# Side-chain substitutions in a minibinder against a cupin domain protein

A helix lying across β-strands faces a mixed chemical problem: it must accommodate aromatic rings, charged side chains and exposed backbone groups that would otherwise bond to water. Here the strands belong to an (S)-ureidoglycine aminohydrolase cupin domain-containing protein from Bacteroidota, and the binder is a 70-residue helical miniprotein.

Target sequence: MNKIFINKNIDAEKLDKIKKWPIWEKDVSHFSISYEYTEECYIIEGRVMIECEGEIYHLEPGDFVRIDKGLSCIWDIKEKVRKYYDYIK

Starting binder sequence: SLAEELARLRRLYRILQRMAREADPNEEEDEEEEEIAAAFGGLSQQEIHQMMQMIHIMMREYEEELALLQ

Co-folded model of the target and the binder:
């Protein structure tokens, strides 16, 4: 049930709504996040590897990502990332 | 008031967002950020991101409450 979900083909209407979300950016780095709330984000630029519960996911520009609450993930930013992001209950 | 509380949460959130993107020891912070970062002294990136999640949700709840008062 708790999963990371990646959609590489979000439509323009959804992207227009996402563009109102806050932007976050971070240079090459390595850190952990525990999710008390689900994150939804859209990768504008960068290259990121996420490891969650033994599974590895690769994120790249154009990816819409949902990370379900309850997950503990390691973010390994390979190239400076910029993303729109939101947290939901 | 709800509006005053929301303004305080937004200020705190902005500071946490900057702390979450740190990892550049050469980046300069303004004086207010330095004081607040010192007050939070020693928070890990994981702790900062958890606080961001909670405050993000609280801000949305206050925004929804303010919208209902219209």
């Amino acid at each position: 049930m708790n999963k990371i979900f990646i959609n590489k083909n979000i439509d323009a209407e959804k992207l227009d709504k996402i563009k109102k979300w806050p932007i976050w950016e971070k240079d090459v780095s390595h850190f952990s996040i525990s999710y008390e709330y689900t994150e939804e984000c859209y990768i504008i630029e960068g290259r990121v590897m996420i490891e969650c519960e033994g599974e590895i996911y690769h994120l790249e520009p154009g990816d819409f990502v949902r990370i379900d609450k309850g997950l503990s993930c390691i973010w390994d930013i390979k190239e400076k990332v910029r993303k729109y992001y939101d947290y939901i209950k | 008031s709800l509006a005053e509380e929301l303004a305080r949460l937004r200020r705190l959130y902005r500071i946490l967002q900057r702390m979450a993107r740190e990892a550049d020891p050469n980046e300069e912070e303004d004086e207010e950020e330095e004081e607040i970062a010192a007050a939070f002294g020693g928070l890990s990136q994981q702790e900062i991101h958890q606080m961001m999640q909670m405050i993000h949700i609280m801000m949305r709840e206050y925004e929804e409450e303010l919208a209902l008062l219209q």

All structures and binding outcomes described here come from computation, and none has been measured. Each variant is built on, and compared with, the best design so far, called the template. Substitutions always refer to the binder.

## 1. Q53I

Binder Gln53, in helix 3, hydrogen-bonds to the backbone of target Ser34, Glu36 and Tyr37 and rests against Tyr35 and Tyr87. Replacing it with isoleucine is predicted to diminish binding. No reliable pose emerges, plausibly because a hydrocarbon side chain cannot satisfy those backbone groups.

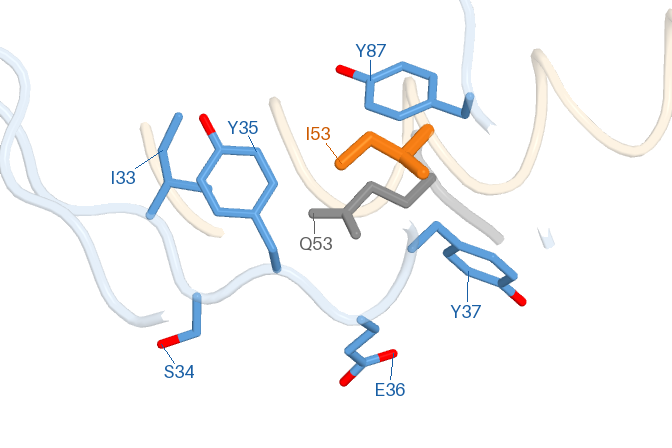
Q53I near target Ser34, Tyr35, Glu36, Tyr37 and Tyr87, with the old side chain in gray, the new one in orange and target residues in blue. Only one of the repeated predictions is pictured each time, with dashes for its possible hydrogen bonds; the discussion ignores those that don't recur across predictions.

## 2. R60Y/E61R

Further along helix 3, Arg60 forms a salt bridge with target Asp86 and bonds to the Tyr87 backbone, while binder Glu61 pairs with target Lys89. The double substitution underperforms in silico, and its placement is uncertain. Tyrosine removes one complementary charge and arginine reverses the other, so either could be responsible.

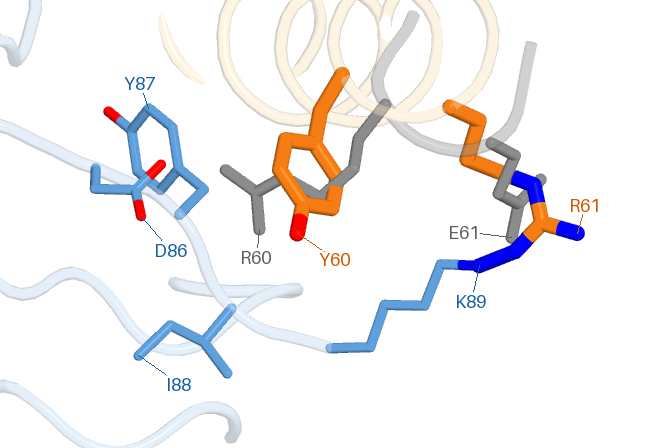
R60Y/E61R with target Asp86, Tyr87, Ile88 and Lys89.

## 3. R21K/H49F/Q53I

Q53I is now combined with changes at binder Arg21, which lies against target Glu25, and binder His49, which contacts target Trp24, Phe31 and Ile33. Computed binding goes down, with no dependable pose. Since Q53I is unfavorable alone, little can be inferred about its companions.

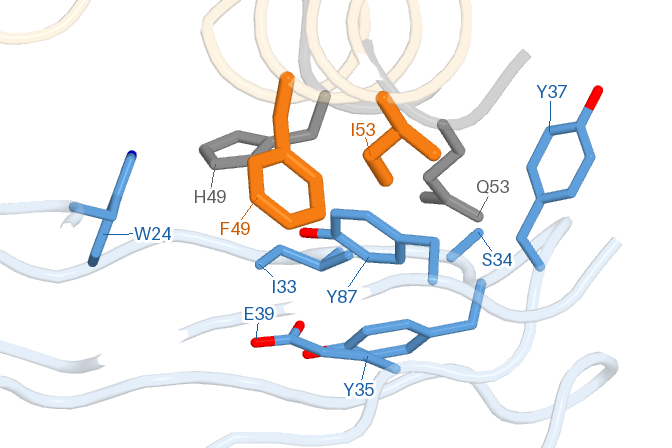
Q53I and H49F with target Trp24, Ile33, Tyr35, Tyr37 and Tyr87.

## 4. A20W/I57T/E61Q

Ala20, in helix 1, makes a backbone hydrogen bond to target Lys26. In helix 3, Ile57 nestles among target Tyr37, Tyr87, Ile88 and Lys89, the last of which also pairs with binder Glu61. This combination is computed to be unfavorable and gives no well-defined complex. Crowding by tryptophan, reduced nonpolar packing by threonine and loss of the salt bridge are all possible causes.

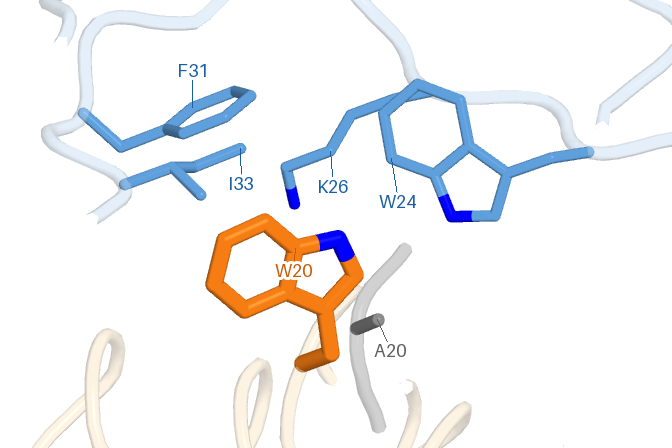
A20W with target Trp24, Lys26, Phe31 and Ile33.

## 5. A23L/M52Y

Binder Ala23 sits in a loop without persistent target contact, whereas Met52, in helix 3, leans on target Tyr85. The variant underperforms in silico. Its pose is unresolved; a rigid ring may fit poorly where methionine can bend, although the loop substitution could also contribute.

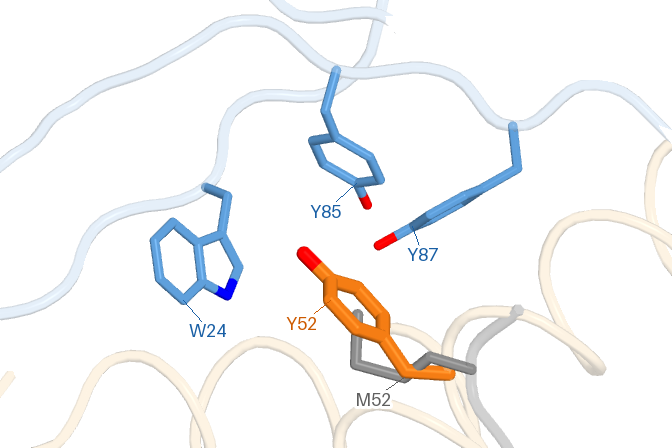
M52Y with target Trp24, Tyr85 and Tyr87.

## 6. Q46N

Gln46, in helix 3, hydrogen-bonds to target Ser34. Shortening it by a methylene group is predicted to boost binding. Asn46 lies against target Ser32 and Ile33 and bonds to the Ser34 backbone, suggesting that the shorter side chain holds its amide at a better distance from the strand. This variant becomes the template.

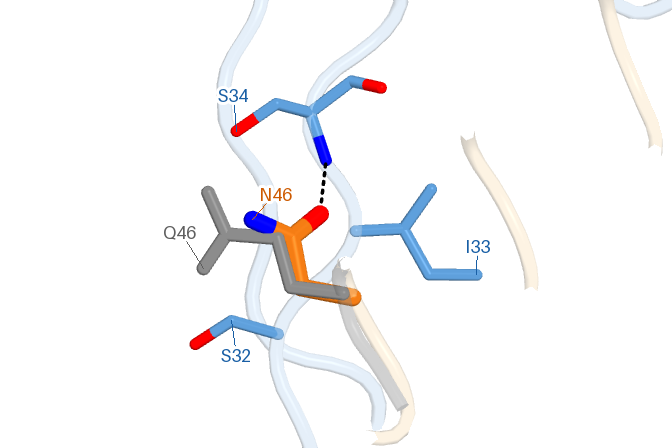
Q46N with target Ser32, Ile33 and Ser34.

## 7. E22G/E34Q

Binder Glu22 occupies a loop close to the like-charged target Asp27, and Glu34, in helix 2, has no lasting contact with the target. With both acids replaced, computed binding goes up. Gly22 only grazes target Lys26, and binder Gln34 stays out of the interface. Relief of charge repulsion is a likely explanation, but neither substitution is tested alone. Both are carried forward.

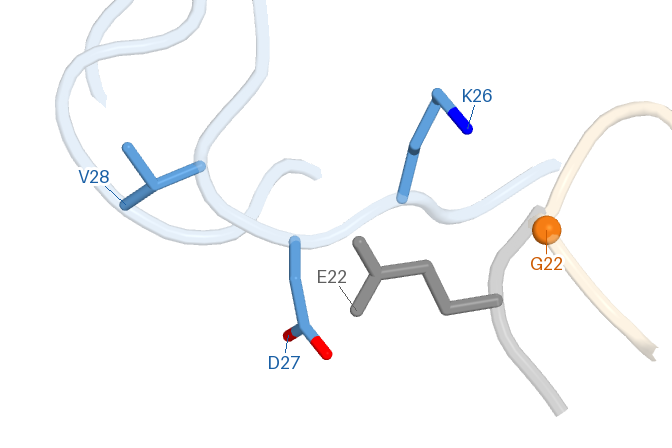
E22G with target Lys26, Asp27 and Val28.

## 8. R21W/Q45R/R60Y

In the template, Arg21 contacts target Glu25, helix 3 residue Gln45 rests on target Phe31, and Arg60 pairs with target Asp86. Together these substitutions are predicted to diminish binding sharply. The binder cannot be placed reliably. As in variant 2, R60Y removes a salt bridge, though the added bulk at the other positions may matter as much.

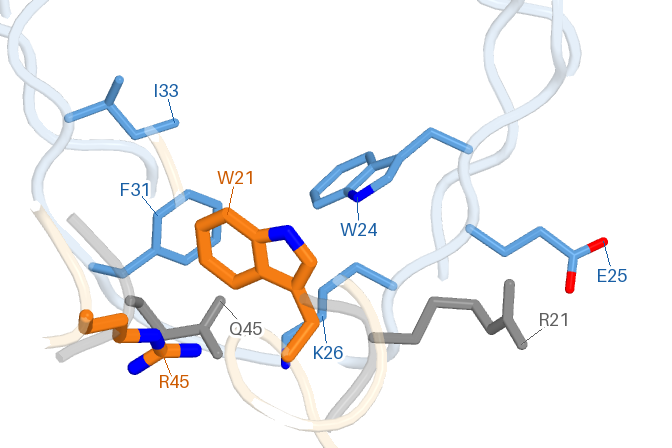
R21W and Q45R with target Trp24, Glu25, Lys26 and Phe31.

## 9. A20Q

Binder Ala20 touches target Trp24 in this template and retains its backbone bond to Lys26. Glutamine here is computed to be strongly unfavorable.

Gln20 keeps those contacts and even adds a hydrogen bond to target Trp24, but helix 3 engages differently. Binder His49 leaves Trp24 for target Tyr35 and Tyr87, and binder Asn46 loses its packing against target Ser32 and a hydrogen bond to Ser34. The larger side chain appears to gain a local bond at the expense of the surrounding fit.

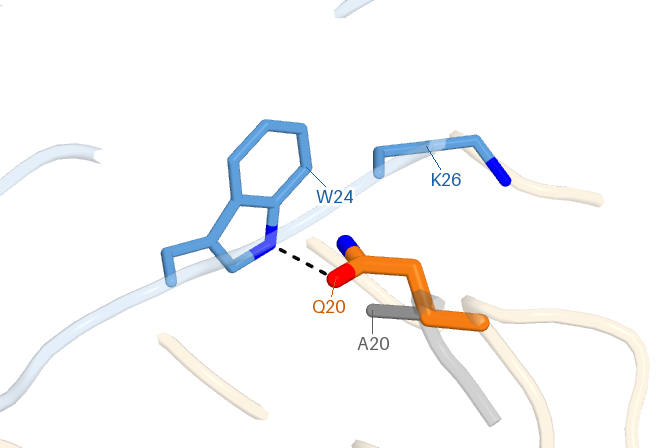
A20Q with target Trp24 and Lys26.

## 10. R21K/N46A/I57L

These substitutions affect binder Arg21, beside target Glu25; binder Asn46, bonded to target Ser34; and binder Ile57, packed against target Tyr37 and Tyr87 through Lys89. Computed binding goes down steeply, and no credible pose is found. Alanine cannot reproduce the hydrogen bonds of the asparagine amide, which is a plausible cost, but the two conservative changes cannot be cleared of blame.

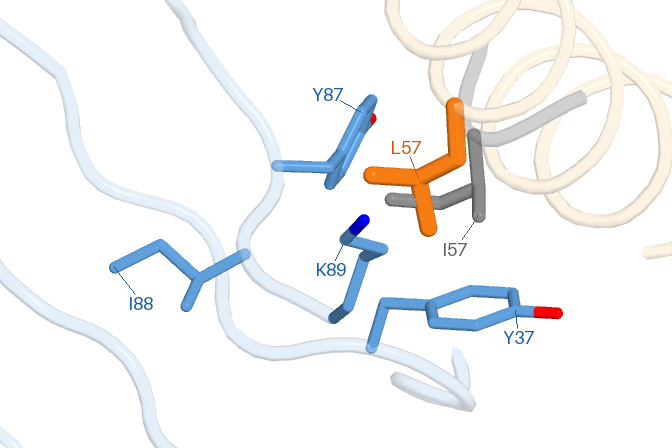
I57L with target Tyr37, Tyr87, Ile88 and Lys89.

## 11. Q53W

Tryptophan replaces binder Gln53, whose amide bonds to the backbone of target Ser34, Glu36 and Tyr37. The variant underperforms in silico. Trp53 lies against target Tyr35, Glu36, Tyr37 and Tyr87 without making those bonds. Binder Gln45 gains contact with target Lys26, while binder Asn46 loses contacts along target Ser32 to Ser34. Taken with Q53I, this suggests that nonpolar packing cannot make up for backbone hydrogen bonding here.

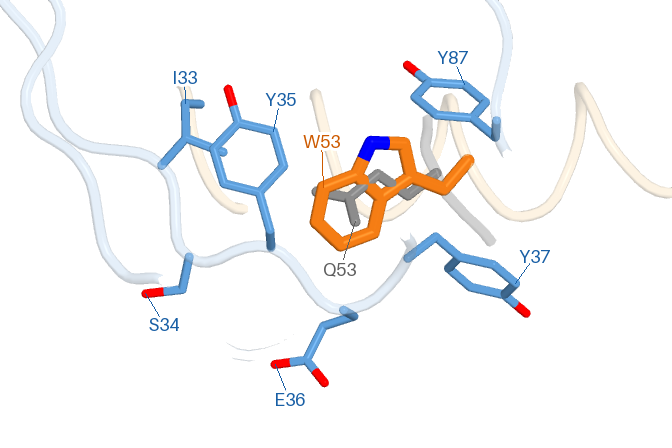
Q53W with target Ser34, Tyr35, Glu36, Tyr37 and Tyr87.

## 12. I57L/R60M

Binder Ile57 and Arg60 lie a helical turn apart, the first against target Tyr37 and Tyr87 through Lys89, the second paired with target Asp86. Changing both is predicted to diminish binding greatly, and the geometry of the complex is left uncertain. Methionine offers length without charge, and leucine branches at a different carbon from isoleucine, so the loss may be electrostatic, steric or both.

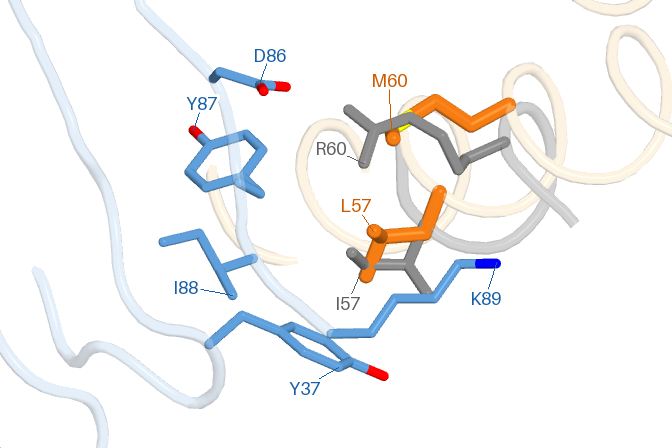
I57L/R60M with target Tyr37, Asp86, Tyr87, Ile88 and Lys89.

## 13. H56R

His56, in helix 3, sits against target Pro22 and Tyr87 and hydrogen-bonds to Asp86. Arginine is computed to be unfavorable. Although it could in principle pair with that aspartate, Arg56 makes no stable target contact, and binder Asn46 loses touch with target Ser32. The compact imidazole probably combines packing and hydrogen bonding in a way the longer chain cannot.

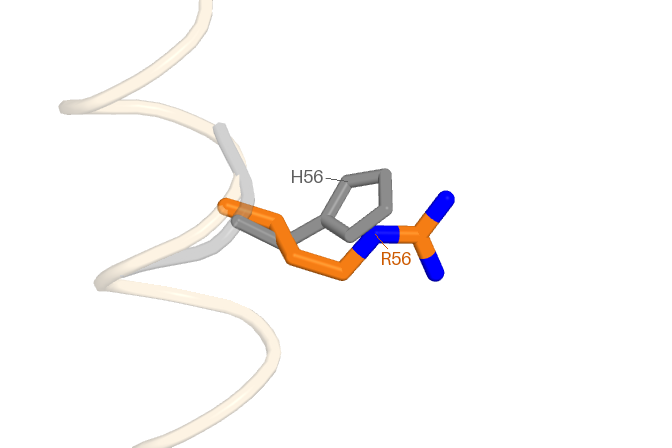
H56R, with the old binder laid onto the new pose and no target residue near enough to be drawn.

## 14. Q50Y

Gln50, in helix 3, only brushes target Ser34 and Glu36. With tyrosine in its place, computed binding is essentially unchanged, and the template is retained. Tyr50 packs against target Glu36, and binder Met54 gains contact with target Glu36 and Tyr37. Losses elsewhere may offset this: binder Tyr13, Asn46 and Gln53 no longer pack against target Tyr85, Ile33 and Tyr35, respectively.

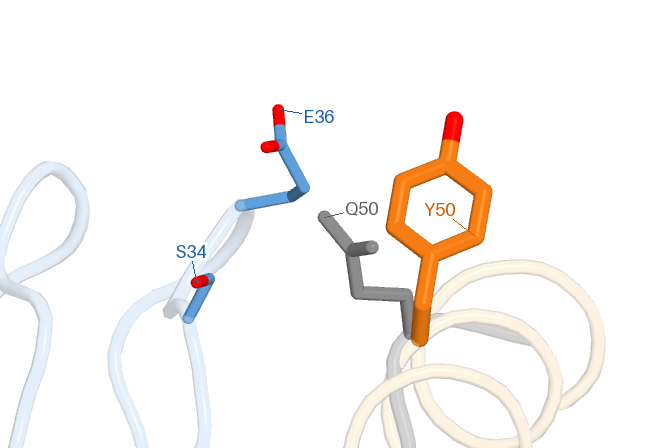
Q50Y with target Ser34 and Glu36.

## 15. Q50L/M51R/M54R

All three positions lie in helix 3, where Gln50 skims target Ser34 and Glu36, Met51 has no sustained contact, and Met54 lightly touches target Tyr37. The variant outperforms the template in silico and replaces it.

Leu50 rests on target Ser34, and binder Arg54 both packs against target Glu36 and forms a salt bridge with it. Binder Arg51 remains free of the target, while Gln53 gives up its packing against target Tyr35. The new charge pair is an attractive explanation, but its contribution cannot be separated from those of the other substitutions.

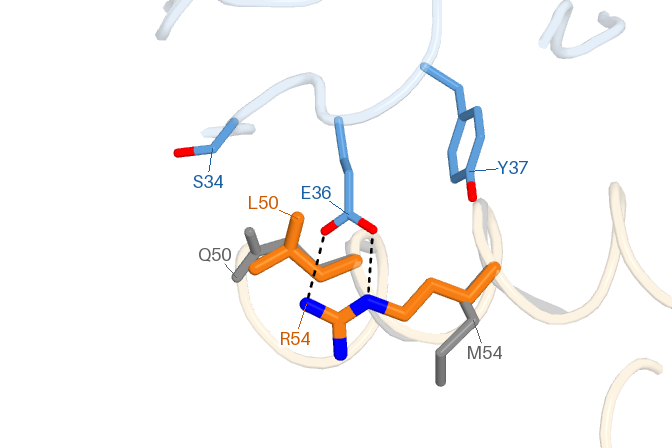
Q50L and M54R with target Ser34, Glu36 and Tyr37.

## 16. I15A/A20Q/M52L

In helix 1, Ile15 has no regular target contact and Ala20 makes its backbone bond to target Lys26; binder Met52 now only grazes target Tyr85. Computed binding goes down markedly. Neither Ala15 nor Leu52 engages the target. Gln20 again bonds to target Trp24, and binder His49 again trades Trp24 for target Tyr35 and Tyr87. The resemblance to variant 9 suggests that A20Q accounts for much of the loss.

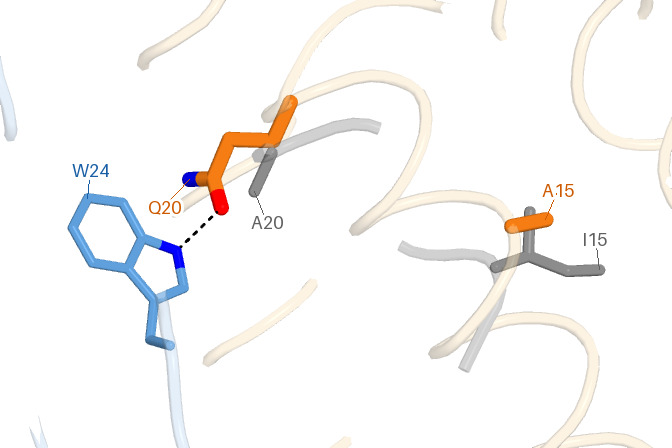
A20Q and I15A with target Trp24.

## 17. L2P/M52L/L66I

Leu2 and Leu66 lie near the binder's termini without lasting target contacts, and Met52 makes marginal contact with target Tyr85. The combination is computed to be unfavorable. None of the new residues steadily touches the target, so the contacts do little to explain the result; an effect on the binder's own helices is possible.

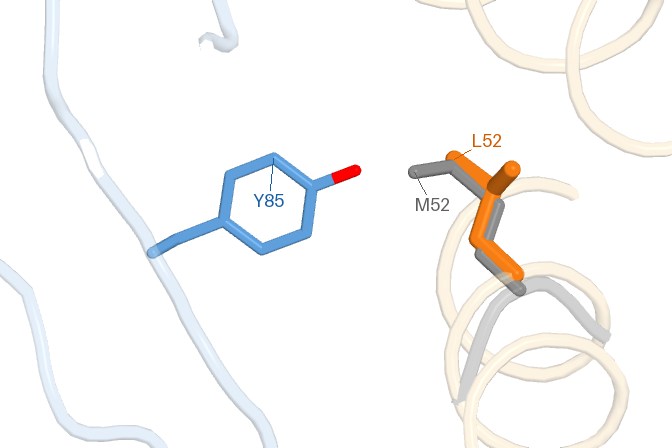
M52L with target Tyr85.

## The resulting design and the target's preferences

The best design overall is variant 15, which carries E22G/E34Q/Q46N/Q50L/M51R/M54R. It far outperforms the starting binder in silico, although its interface is modelled with only moderate confidence.

Final binder sequence: SLAEELARLRRLYRILQRMARGADPNEEEDEEEQEIAAAFGGLSQNEIHLRMQRIHIMMREYEEELALLQ

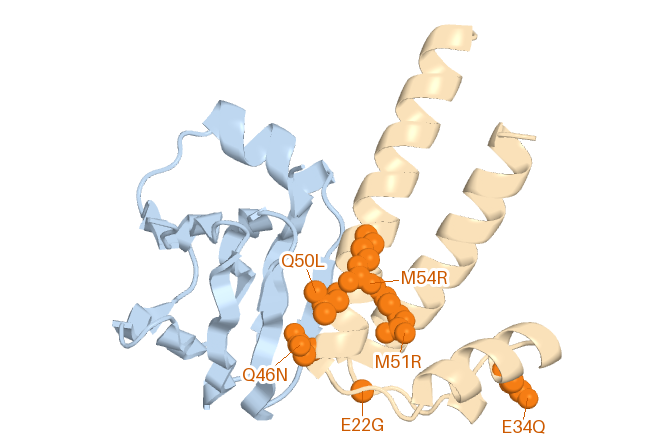
The whole final complex, with the target in pale blue, the binder in pale orange and side chains that differ from the start as orange spheres.

The predictions favor a binder whose helix 3 offers amides to the target backbone from Ser34 to Tyr37: a short asparagine at position 46 and a glutamine at 53. Compact side chains suit the neighboring aromatic surface, with binder His49 against target Trp24, His56 against target Pro22 and Tyr87, and Ile57 against target Tyr37 and Tyr87. Of these three, only His56 is tested alone. Binder Gln45 and Leu50 add packing against target Phe31 and Ser34. In helix 1, a small alanine is preferred at 20, Arg21 rests on target Glu25, and the unvaried Tyr13 and Gln17 bond to target Tyr85.

The predictions also favor complementary charge, although this evidence comes from combined substitutions. Binder Arg54, Arg60 and Glu61 pair with target Glu36, Asp86 and Lys89, respectively, and binder position 22, near target Asp27, appears better without an acid. On the computed evidence, the changes to avoid in the binder are hydrophobic replacements at 53, arginine at 56, removal of the salt bridges, and larger side chains at 20, even one that adds a hydrogen bond.